Student: One arginine stands out on the strands of this N-acetyltransferase from Ornithinimicrobium, a positive charge with a glutamate close by, and the antibody Fv I'm starting from sets an aspartate against it. Here are the sequences, numbered sequentially along each chain.
Target: MSEPQIVHHPDHKRWEAMVGEGQDARSVGFLSYEMRGDVMDMQHTVVDPAMRGHGLGGRLVEAGLQHARAEGLRVRPTCPFIPPYMAQHPEHLDLLEGAPKVGESDG
Starting antibody, VH and VL: VH: QVQLVESGGGVVQPGRSLRLSCAASGFTFSDYYMHWVRQAPGKGLEWVAVISDDGLDKYYTDSVKGRFTISRDNSKNTLYLQMNTLRAEDTAVYYCARGNRKYVDYPLSGMDVWGKGTTVTVSS VL: DIQMTQSPSSLSASVGDRVTITCRASQSIIFLLNWYQQKPGKAPKLLIYAADKLQSGVPSRFSGSGSGTDFTLTISSLQPEDFATYYCQQTFDYPSTFGGGTKVEIK

A model of the two together, with the target as the first chain:
Amino acid sequence: MSEPQIVHHPDHKRWEAMVGEGQDARSVGFLSYEMRGDVMDMQHTVVDPAMRGHGLGGRLVEAGLQHARAEGLRVRPTCPFIPPYMAQHPEHLDLLEGAPKVGESDG
Amino acid sequence: QVQLVESGGGVVQPGRSLRLSCAASGFTFSDYYMHWVRQAPGKGLEWVAVISDDGLDKYYTDSVKGRFTISRDNSKNTLYLQMNTLRAEDTAVYYCARGNRKYVDYPLSGMDVWGKGTTVTVSS
Amino acid sequence: DIQMTQSPSSLSASVGDRVTITCRASQSIIFLLNWYQQKPGKAPKLLIYAADKLQSGVPSRFSGSGSGTDFTLTISSLQPEDFATYYCQQTFDYPSTFGGGTKVEIK
């Protein structure tokens, strides 16, 4: 069984967890967001119940947080799944809207 | 009791404007995404637009983008649809519908409360 | 945009029959599929949400199934009050879209 691949669809403001290839590729979950200036407002995390036990919710959120870091964005954790995830992954807490950025004093 | 009541429909010429209103009662209006859905005479349902609970996010079907504006006034429990540059193909019954509650019912809920509709007729 | 194709466009059945209506999405929508009933001159009524969840107050003879692209509404024992047109709707992505409808006539 192939591992689901996380794909960013910026035109649709979501990350999708995809299984299969080519025309057989299908979504088995997503993380959706809205942009508020430089804040990524992460709104919904949906995972196909058949894919439970694969950690897809966490993988989707991680992809979003890594992107926010790479692009210098802040995160608003509107989706209720995200605050507990970030508490278990405290390296991302500096991404929260209003938090001081790591290395900000270097400029 | 939960209720949605549309108003503002009528007969207008192409190129004119109308503003539809939807008065909500019996529930906490500001917790819900709200939709407009239309149905042309003898035809199926067509989703028109949605607005988030706080009014910040709006989406439209392609045929109305740039002409229609969905809005809400949470202090008055009212949803609006401003319809500009009306065309004959906009002729339909327009329904107001309650969508998801933010946080609790996102993607798992359908449109569970509907108004009775208001009729818009666009003809020369 | 995601196209929703309903089959059949119409059908006739007797009271007590098992009726099956299908809906196919042009791409995977996971389980984000609703079913509605509409009687002549009335607003639609939500029957099923999230593919298989029965809305409160809807008789248990209605059921939904499917995931991905292929979905089914089943009426296990058709009743006289089930004369209506049935629509599916995807809520996976904007713009949301309905199927073309299935008119169910009682013989």
What holds that arginine, and how far can we trust the picture?

Tutor: The arginine is R36 and the glutamate is E34. I'll write H: and L: before antibody residues and leave target residues bare. In the starting model, H:D57 forms a salt bridge with R36 while sitting near the like-charged E34. H:Y59 hydrogen-bonds to K13 and E34, and the light chain covers S27 to F30. Structures and effects alike are computed: each effect comes from an interface score given by a structure prediction model, and no experiment has confirmed any of them.

Student: The first variant pairs H:Y33L in CDR-H1 with L:I30S in CDR-L1. What happens?

Tutor: Together they are predicted to diminish binding sharply, so the parent sequence stays as it was. H:Y33 only grazes Q43 and H44, whereas L:I30 packs against S27, V28, G29 and D48. The model can't place the variant with confidence, so its new contacts are unknown. Serine is smaller and more polar than isoleucine, which may cost packing, but the two edits aren't separated.

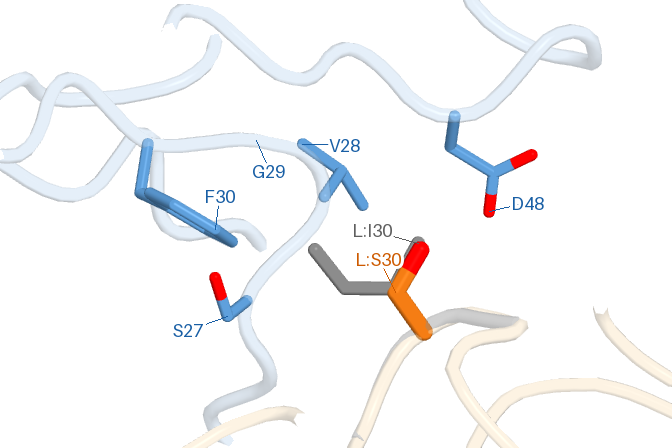
Close-up of L:I30S laid onto the earlier design's pose, near S27, V28, G29, F30 and D48, with the old side chain gray, the new one orange and the target blue. Throughout, dashed lines are the polar contacts of just the one model drawn; some don't hold up in repeat predictions, and the text doesn't count them.

Student: Next is a single edit in CDR-L3, L:D93S. How does it fare?

Tutor: A sharp loss: L:D93S is predicted to diminish binding, and the parent sequence is kept. The aspartate hydrogen-bonds to H12 on the target. Serine is polar too, but smaller and uncharged, so it may be a poor substitute here. No reliable pose comes out for the variant to show what replaces the bond.

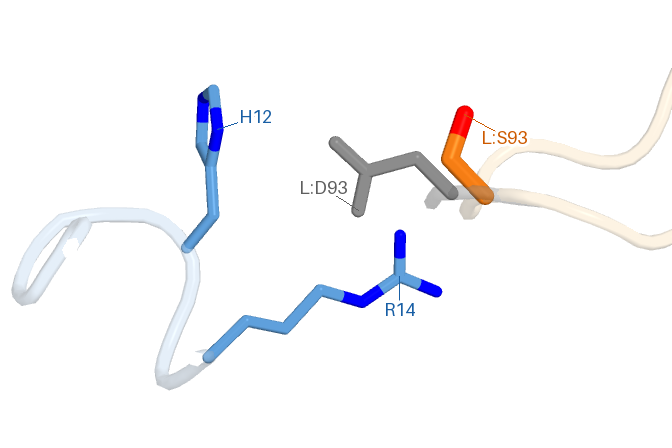
Close-up of L:D93S with H12 and R14.

Student: Back to the arginine. What if H:D57R and H:Y59H, both in CDR-H2, are made together?

Tutor: That pair is predicted to diminish binding by a large margin, and we return to the parent sequence. H:D57 gives up its salt bridge with R36, and H:Y59 its hydrogen bonds to K13 and E34. Arginine at 57 would bring a positive charge towards the positive R36, a likely source of repulsion. Still, the variant has no trustworthy pose, and the share of each edit is unknown.

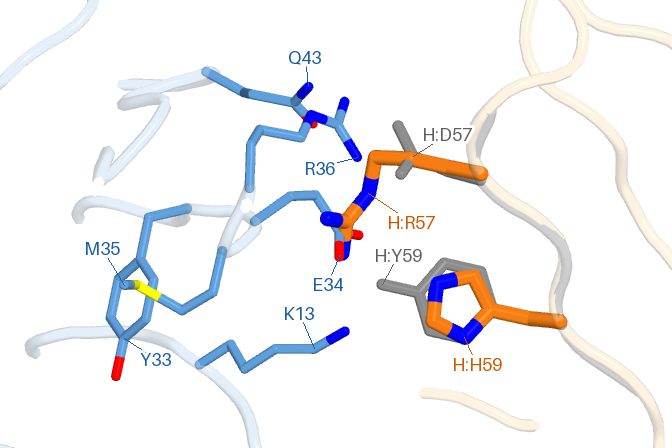
Close-up of H:D57R and H:Y59H laid onto the earlier design's pose, near K13, E34, R36 and Q43.

Student: Then take the charge away at 57 and put one at 59: H:D57A with H:Y59D?

Tutor: Binding is again predicted to diminish strongly, so this variant isn't carried forward. Alanine has no charge to pair with R36. Aspartate at 59 could meet K13 favourably, but it would also add a negative charge near E34. The losses at 57 and 59 may both matter; the model settles on no dependable arrangement that could tell them apart.

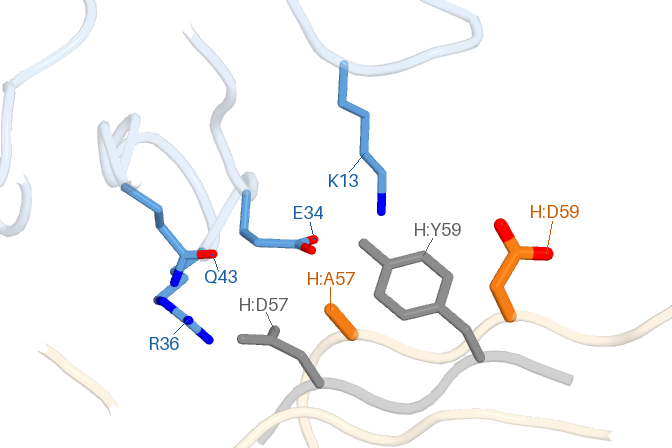
Close-up of H:D57A and H:Y59D with K13, E34, R36 and Q43.

Student: And a gentler pair, H:D57E with H:Y59F? One keeps the charge, the other keeps the ring.

Tutor: Even so, the pair is predicted to diminish binding sharply, and the parent sequence stands. Phenylalanine lacks the tyrosine's hydroxyl, so the hydrogen bonding to K13 and E34 probably suffers. Glutamate is one carbon longer than aspartate and may not fit the same space between E34 and R36. Neither idea is isolated, and the predicted pose is too uncertain to check them.

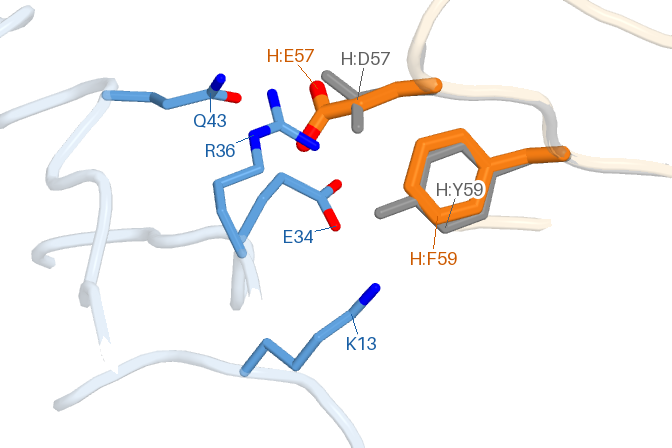
Close-up of H:D57E and H:Y59F laid onto the earlier design's pose, near K13, E34, R36 and Q43.

Student: On the light chain, what about L:I30F with L:D93E?

Tutor: This variant, too, is predicted to diminish binding by a wide margin; the parent sequence is unchanged. L:I30 packs on S27, V28, G29 and D48, and L:D93 bonds to H12. Both replacements keep the general chemistry, greasy for greasy and acid for acid, but both are bigger. Size may therefore be the trouble, though we can't say at which position, since no confident pose emerges.

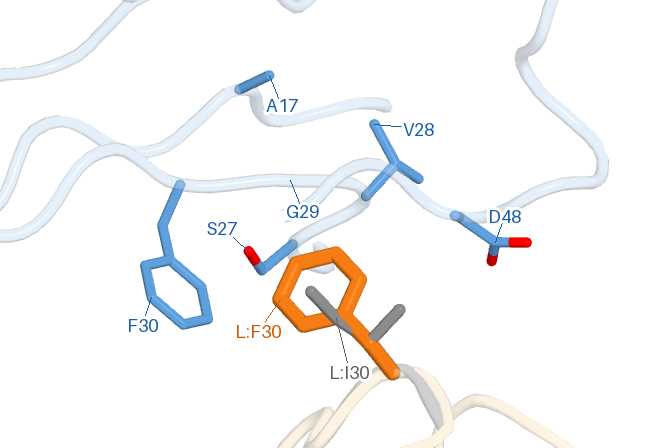
Close-up of L:I30F laid onto the earlier design's pose, near A17, S27, V28, G29, F30 and D48.

Student: Now a small trim in CDR-H2, H:L56V, on its own?

Tutor: Small as it is, H:L56V is predicted to diminish binding greatly, so the parent sequence keeps its leucine. That leucine packs against R36, beside the salt bridge from H:D57. Valine is shorter and may cover the arginine less well. One packing contact hardly accounts for so large a drop, and the variant's own contacts can't be read.

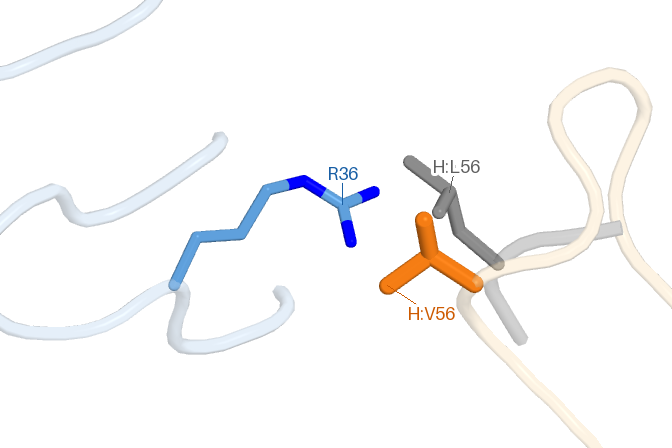
Close-up of H:L56V with R36.

Student: Next come L:S28G in CDR-L1 and L:F92Y in CDR-L3, made together.

Tutor: The pair is predicted to boost binding, and it becomes the new parent sequence. L:S28 had packed on R26 and hydrogen-bonded to the backbone of S27; glycine keeps only a faint touch on S27. At 92, the backbone hydrogen bond to R14 and the packing on S27 and F30 survive, while tyrosine adds hydrogen bonds to E16 and S27. Its hydroxyl probably suits this polar patch better than bare phenylalanine. L:D93 also gains a salt bridge with R14, while H:Y59 stops packing on K13. The credit belongs to the pair, as neither edit is tested alone.

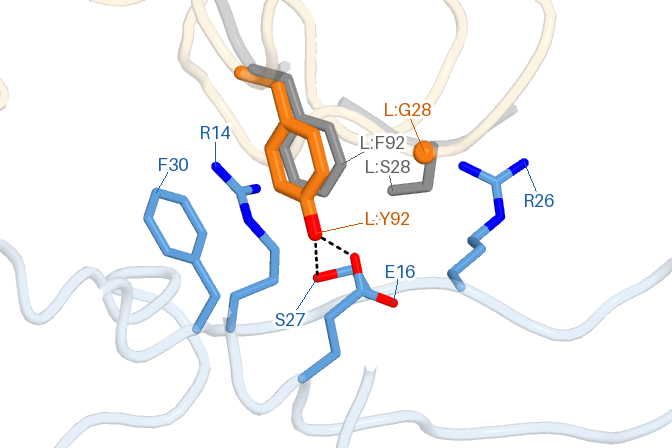
Close-up of L:F92Y and L:S28G with R14, E16, R26, S27 and F30.

Student: From that new parent sequence, L:F31R in CDR-L1 swaps a greasy ring for a positive charge. What is the effect?

Tutor: L:F31R is predicted to boost binding, so it is carried forward. The phenylalanine packs on V46 and P49; the arginine holds on to P49 but gives up V46. Elsewhere, H:Y103 stops packing on T78. No new contact appears, so the contacts don't explain the gain. The edit is alone, though, so the effect is its own.

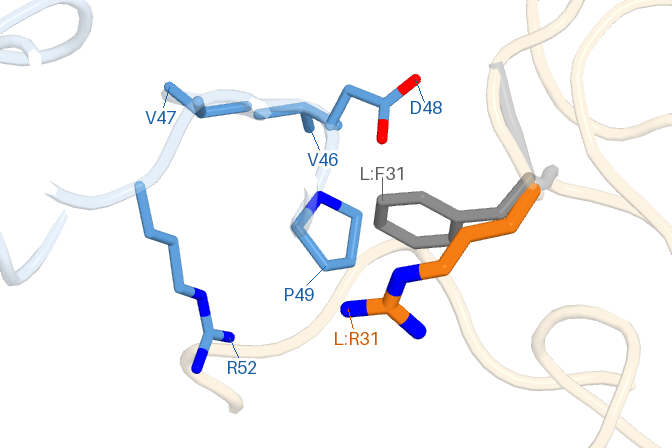
Close-up of L:F31R with V46, V47, D48, P49 and R52.

Student: Back to the aspartate facing R36. What does H:D57Y do by itself?

Tutor: It is predicted to diminish binding, plainly though not as severely as the earlier losses, and the parent sequence retains H:D57. This time the pose is readable. Tyrosine packs on E34, R36, D41 and Q43 and hydrogen-bonds to D41, and H:Y33 gains a hydrogen bond to Q43. What goes is the salt bridge with R36, along with the aspartate's own hydrogen bond to Q43. More touching surface apparently doesn't make up for the lost charge pairing.

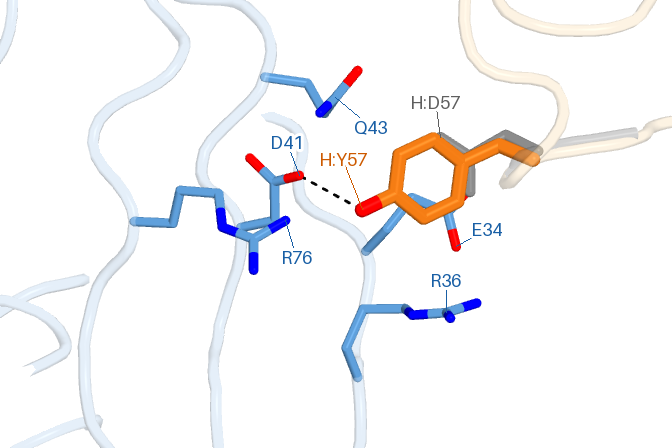
Close-up of H:D57Y with E34, R36, D41, Q43 and R76.

Student: H:Y33R and H:Y59F come next, one in CDR-H1 and one in CDR-H2.

Tutor: Jointly they are predicted to diminish binding steeply, and the parent sequence remains. In it, H:Y33 just brushes H44, while H:Y59 hydrogen-bonds to E34. Phenylalanine has no hydroxyl to keep that bond, a reasonable suspect. The arginine at 33 could contribute as well, and without a confident pose the two can't be untangled.

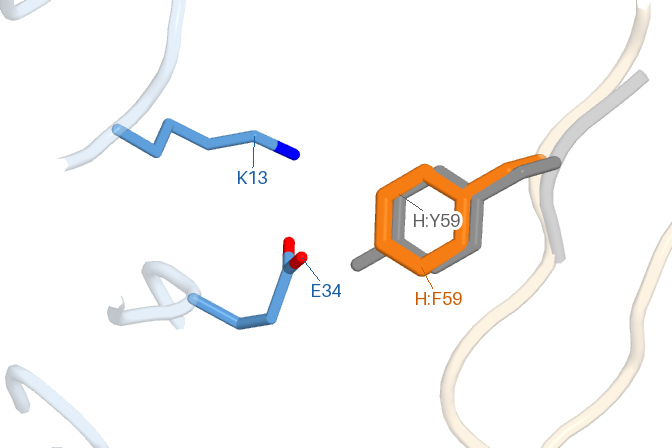
Close-up of H:Y59F with K13 and E34.

Student: What about two acids in CDR-H3, H:D105E and H:Y106E?

Tutor: This variant is predicted to boost binding and becomes the parent sequence. Neither original residue has a steady target contact at this stage. Afterwards, H:E105 forms a backbone-to-backbone hydrogen bond with T45 and packs on T45, C79 and F81. H:E106 packs on V46, and its side chain hydrogen-bonds to the backbone of V47. H:Y59 regains a hydrogen bond to K13, and H:Y103 packs on T78 again. The loop seems to gain from engaging the strand at T45 to V47, but the two edits share the credit.

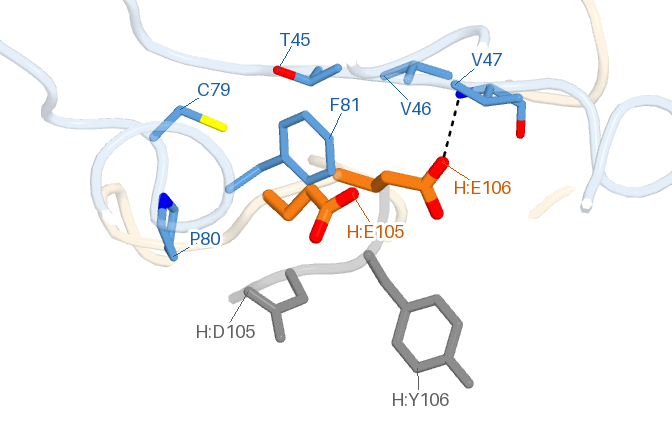
Close-up of H:D105E and H:Y106E with T45, V46, V47, C79, P80 and F81.

Student: Still in CDR-H3, take H:R101P and H:Y103L together.

Tutor: The two are predicted to boost binding, so both join the parent sequence. The contacts give little reason. Position 101 has no steady target contact before or after, and leucine at 103 only skims T78 and P80, where tyrosine had packed on T78. H:Y33 gains a hydrogen bond to H44. Proline can stiffen a loop, which might help, but nothing here shows that it does.

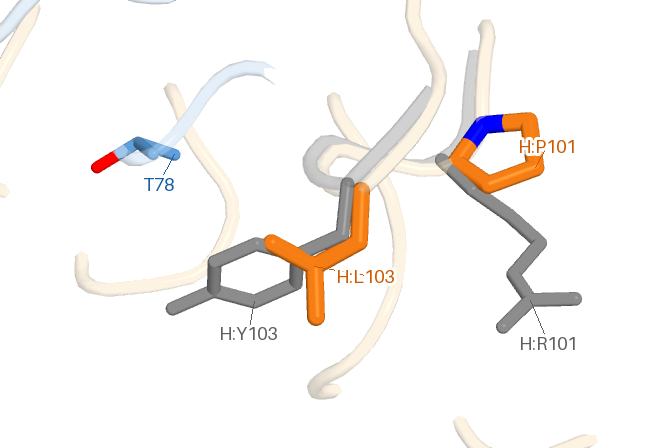
Close-up of H:Y103L and H:R101P with T78.

Student: Would a greasy side chain serve opposite the arginine, with H:D57L alone?

Tutor: Binding is predicted to diminish sharply with H:D57L, and the parent sequence keeps the aspartate. Leucine is uncharged, so it can't form the salt bridge with R36, which probably matters more than escaping the like charge of E34. The model offers no firm pose for the variant.

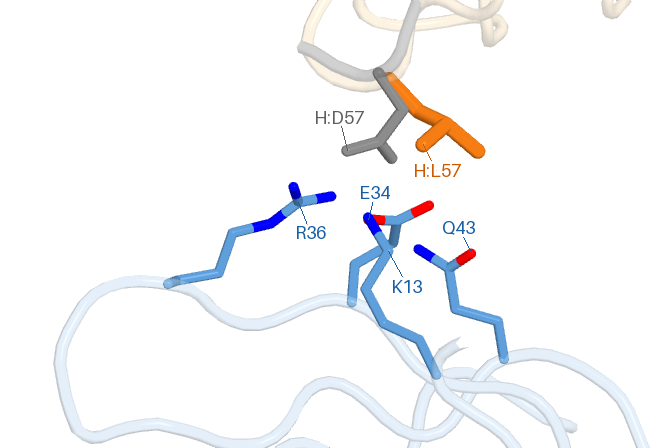
Close-up of H:D57L laid onto the earlier design's pose, near K13, E34, R36 and Q43.

Student: And H:Y59T paired with L:I30F?

Tutor: That combination is predicted to diminish binding heavily, leaving the parent sequence in place. Threonine keeps a hydroxyl but loses the aromatic ring that H:Y59 uses to pack on K13 while bonding to K13 and E34. At L:30, the larger phenylalanine may crowd S27, V28, G29 and D48. Either could be responsible, and the pose is again unresolved.

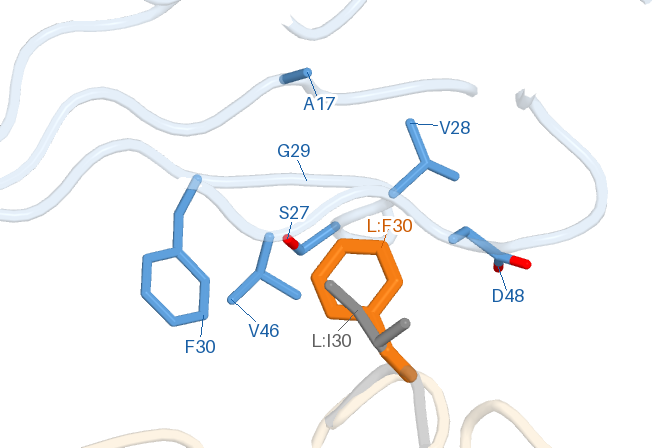
Close-up of L:I30F laid onto the earlier design's pose, near A17, S27, V28, G29, F30, V46 and D48.

Student: So which sequence stands as the overall best?

Tutor: The one that gained H:R101P and H:Y103L. It also carries L:S28G, L:F92Y, L:F31R, H:D105E and H:Y106E, and it is predicted to bind far better than the starting design.
Final antibody, VH and VL: VH: QVQLVESGGGVVQPGRSLRLSCAASGFTFSDYYMHWVRQAPGKGLEWVAVISDDGLDKYYTDSVKGRFTISRDNSKNTLYLQMNTLRAEDTAVYYCARGNPKLVEEPLSGMDVWGKGTTVTVSS VL: DIQMTQSPSSLSASVGDRVTITCRASQGIIRLLNWYQQKPGKAPKLLIYAADKLQSGVPSRFSGSGSGTDFTLTISSLQPEDFATYYCQQTYDYPSTFGGGTKVEIK

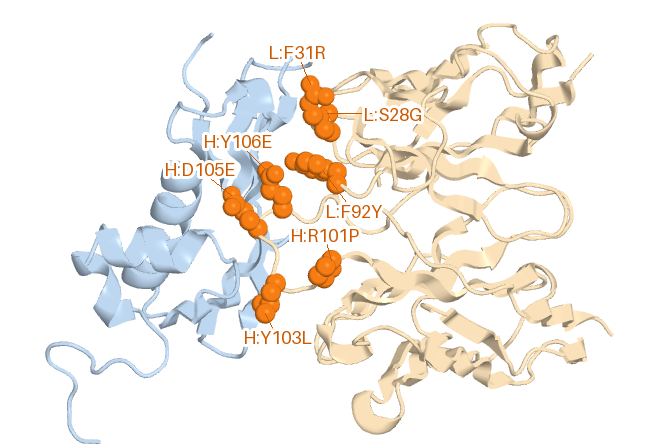
The whole final complex, target pale blue and antibody pale orange, with the side chains that differ from the start as orange spheres.

Student: What does this target want from a binder, then?

Tutor: The predictions favor a short acid facing R36. H:D57 is the clearest case: tyrosine and leucine each cost predicted binding alone, and arginine, alanine and glutamate did so alongside edits at 59. Beside it, leucine at H:56 is favored over valine.

Tyrosine at H:59 looks valuable for reaching K13 and E34 with both ring and hydroxyl. Histidine, aspartate, phenylalanine and threonine all went with losses, though always with a second edit. The case for H:Y33 is weaker, since its replacements were never tested alone either.

On the light chain, keep the aspartate at 93, near H12 and R14: serine alone was costly, while glutamate was tried only in a pair. Isoleucine at 30 seems to suit S27 to G29 better than something small and polar or large and aromatic, with the same caution. Tyrosine at 92 fits the polar surroundings of E16 and S27, and arginine at 31 is favored for reasons the contacts don't reveal.

In CDR-H3, glutamates at 105 and 106 are favored as a pair along T45 to V47, and so are proline at 101 and leucine at 103, with less explanation. Above all, avoid giving up the negative charge opposite R36, even for a side chain that touches more of the surface.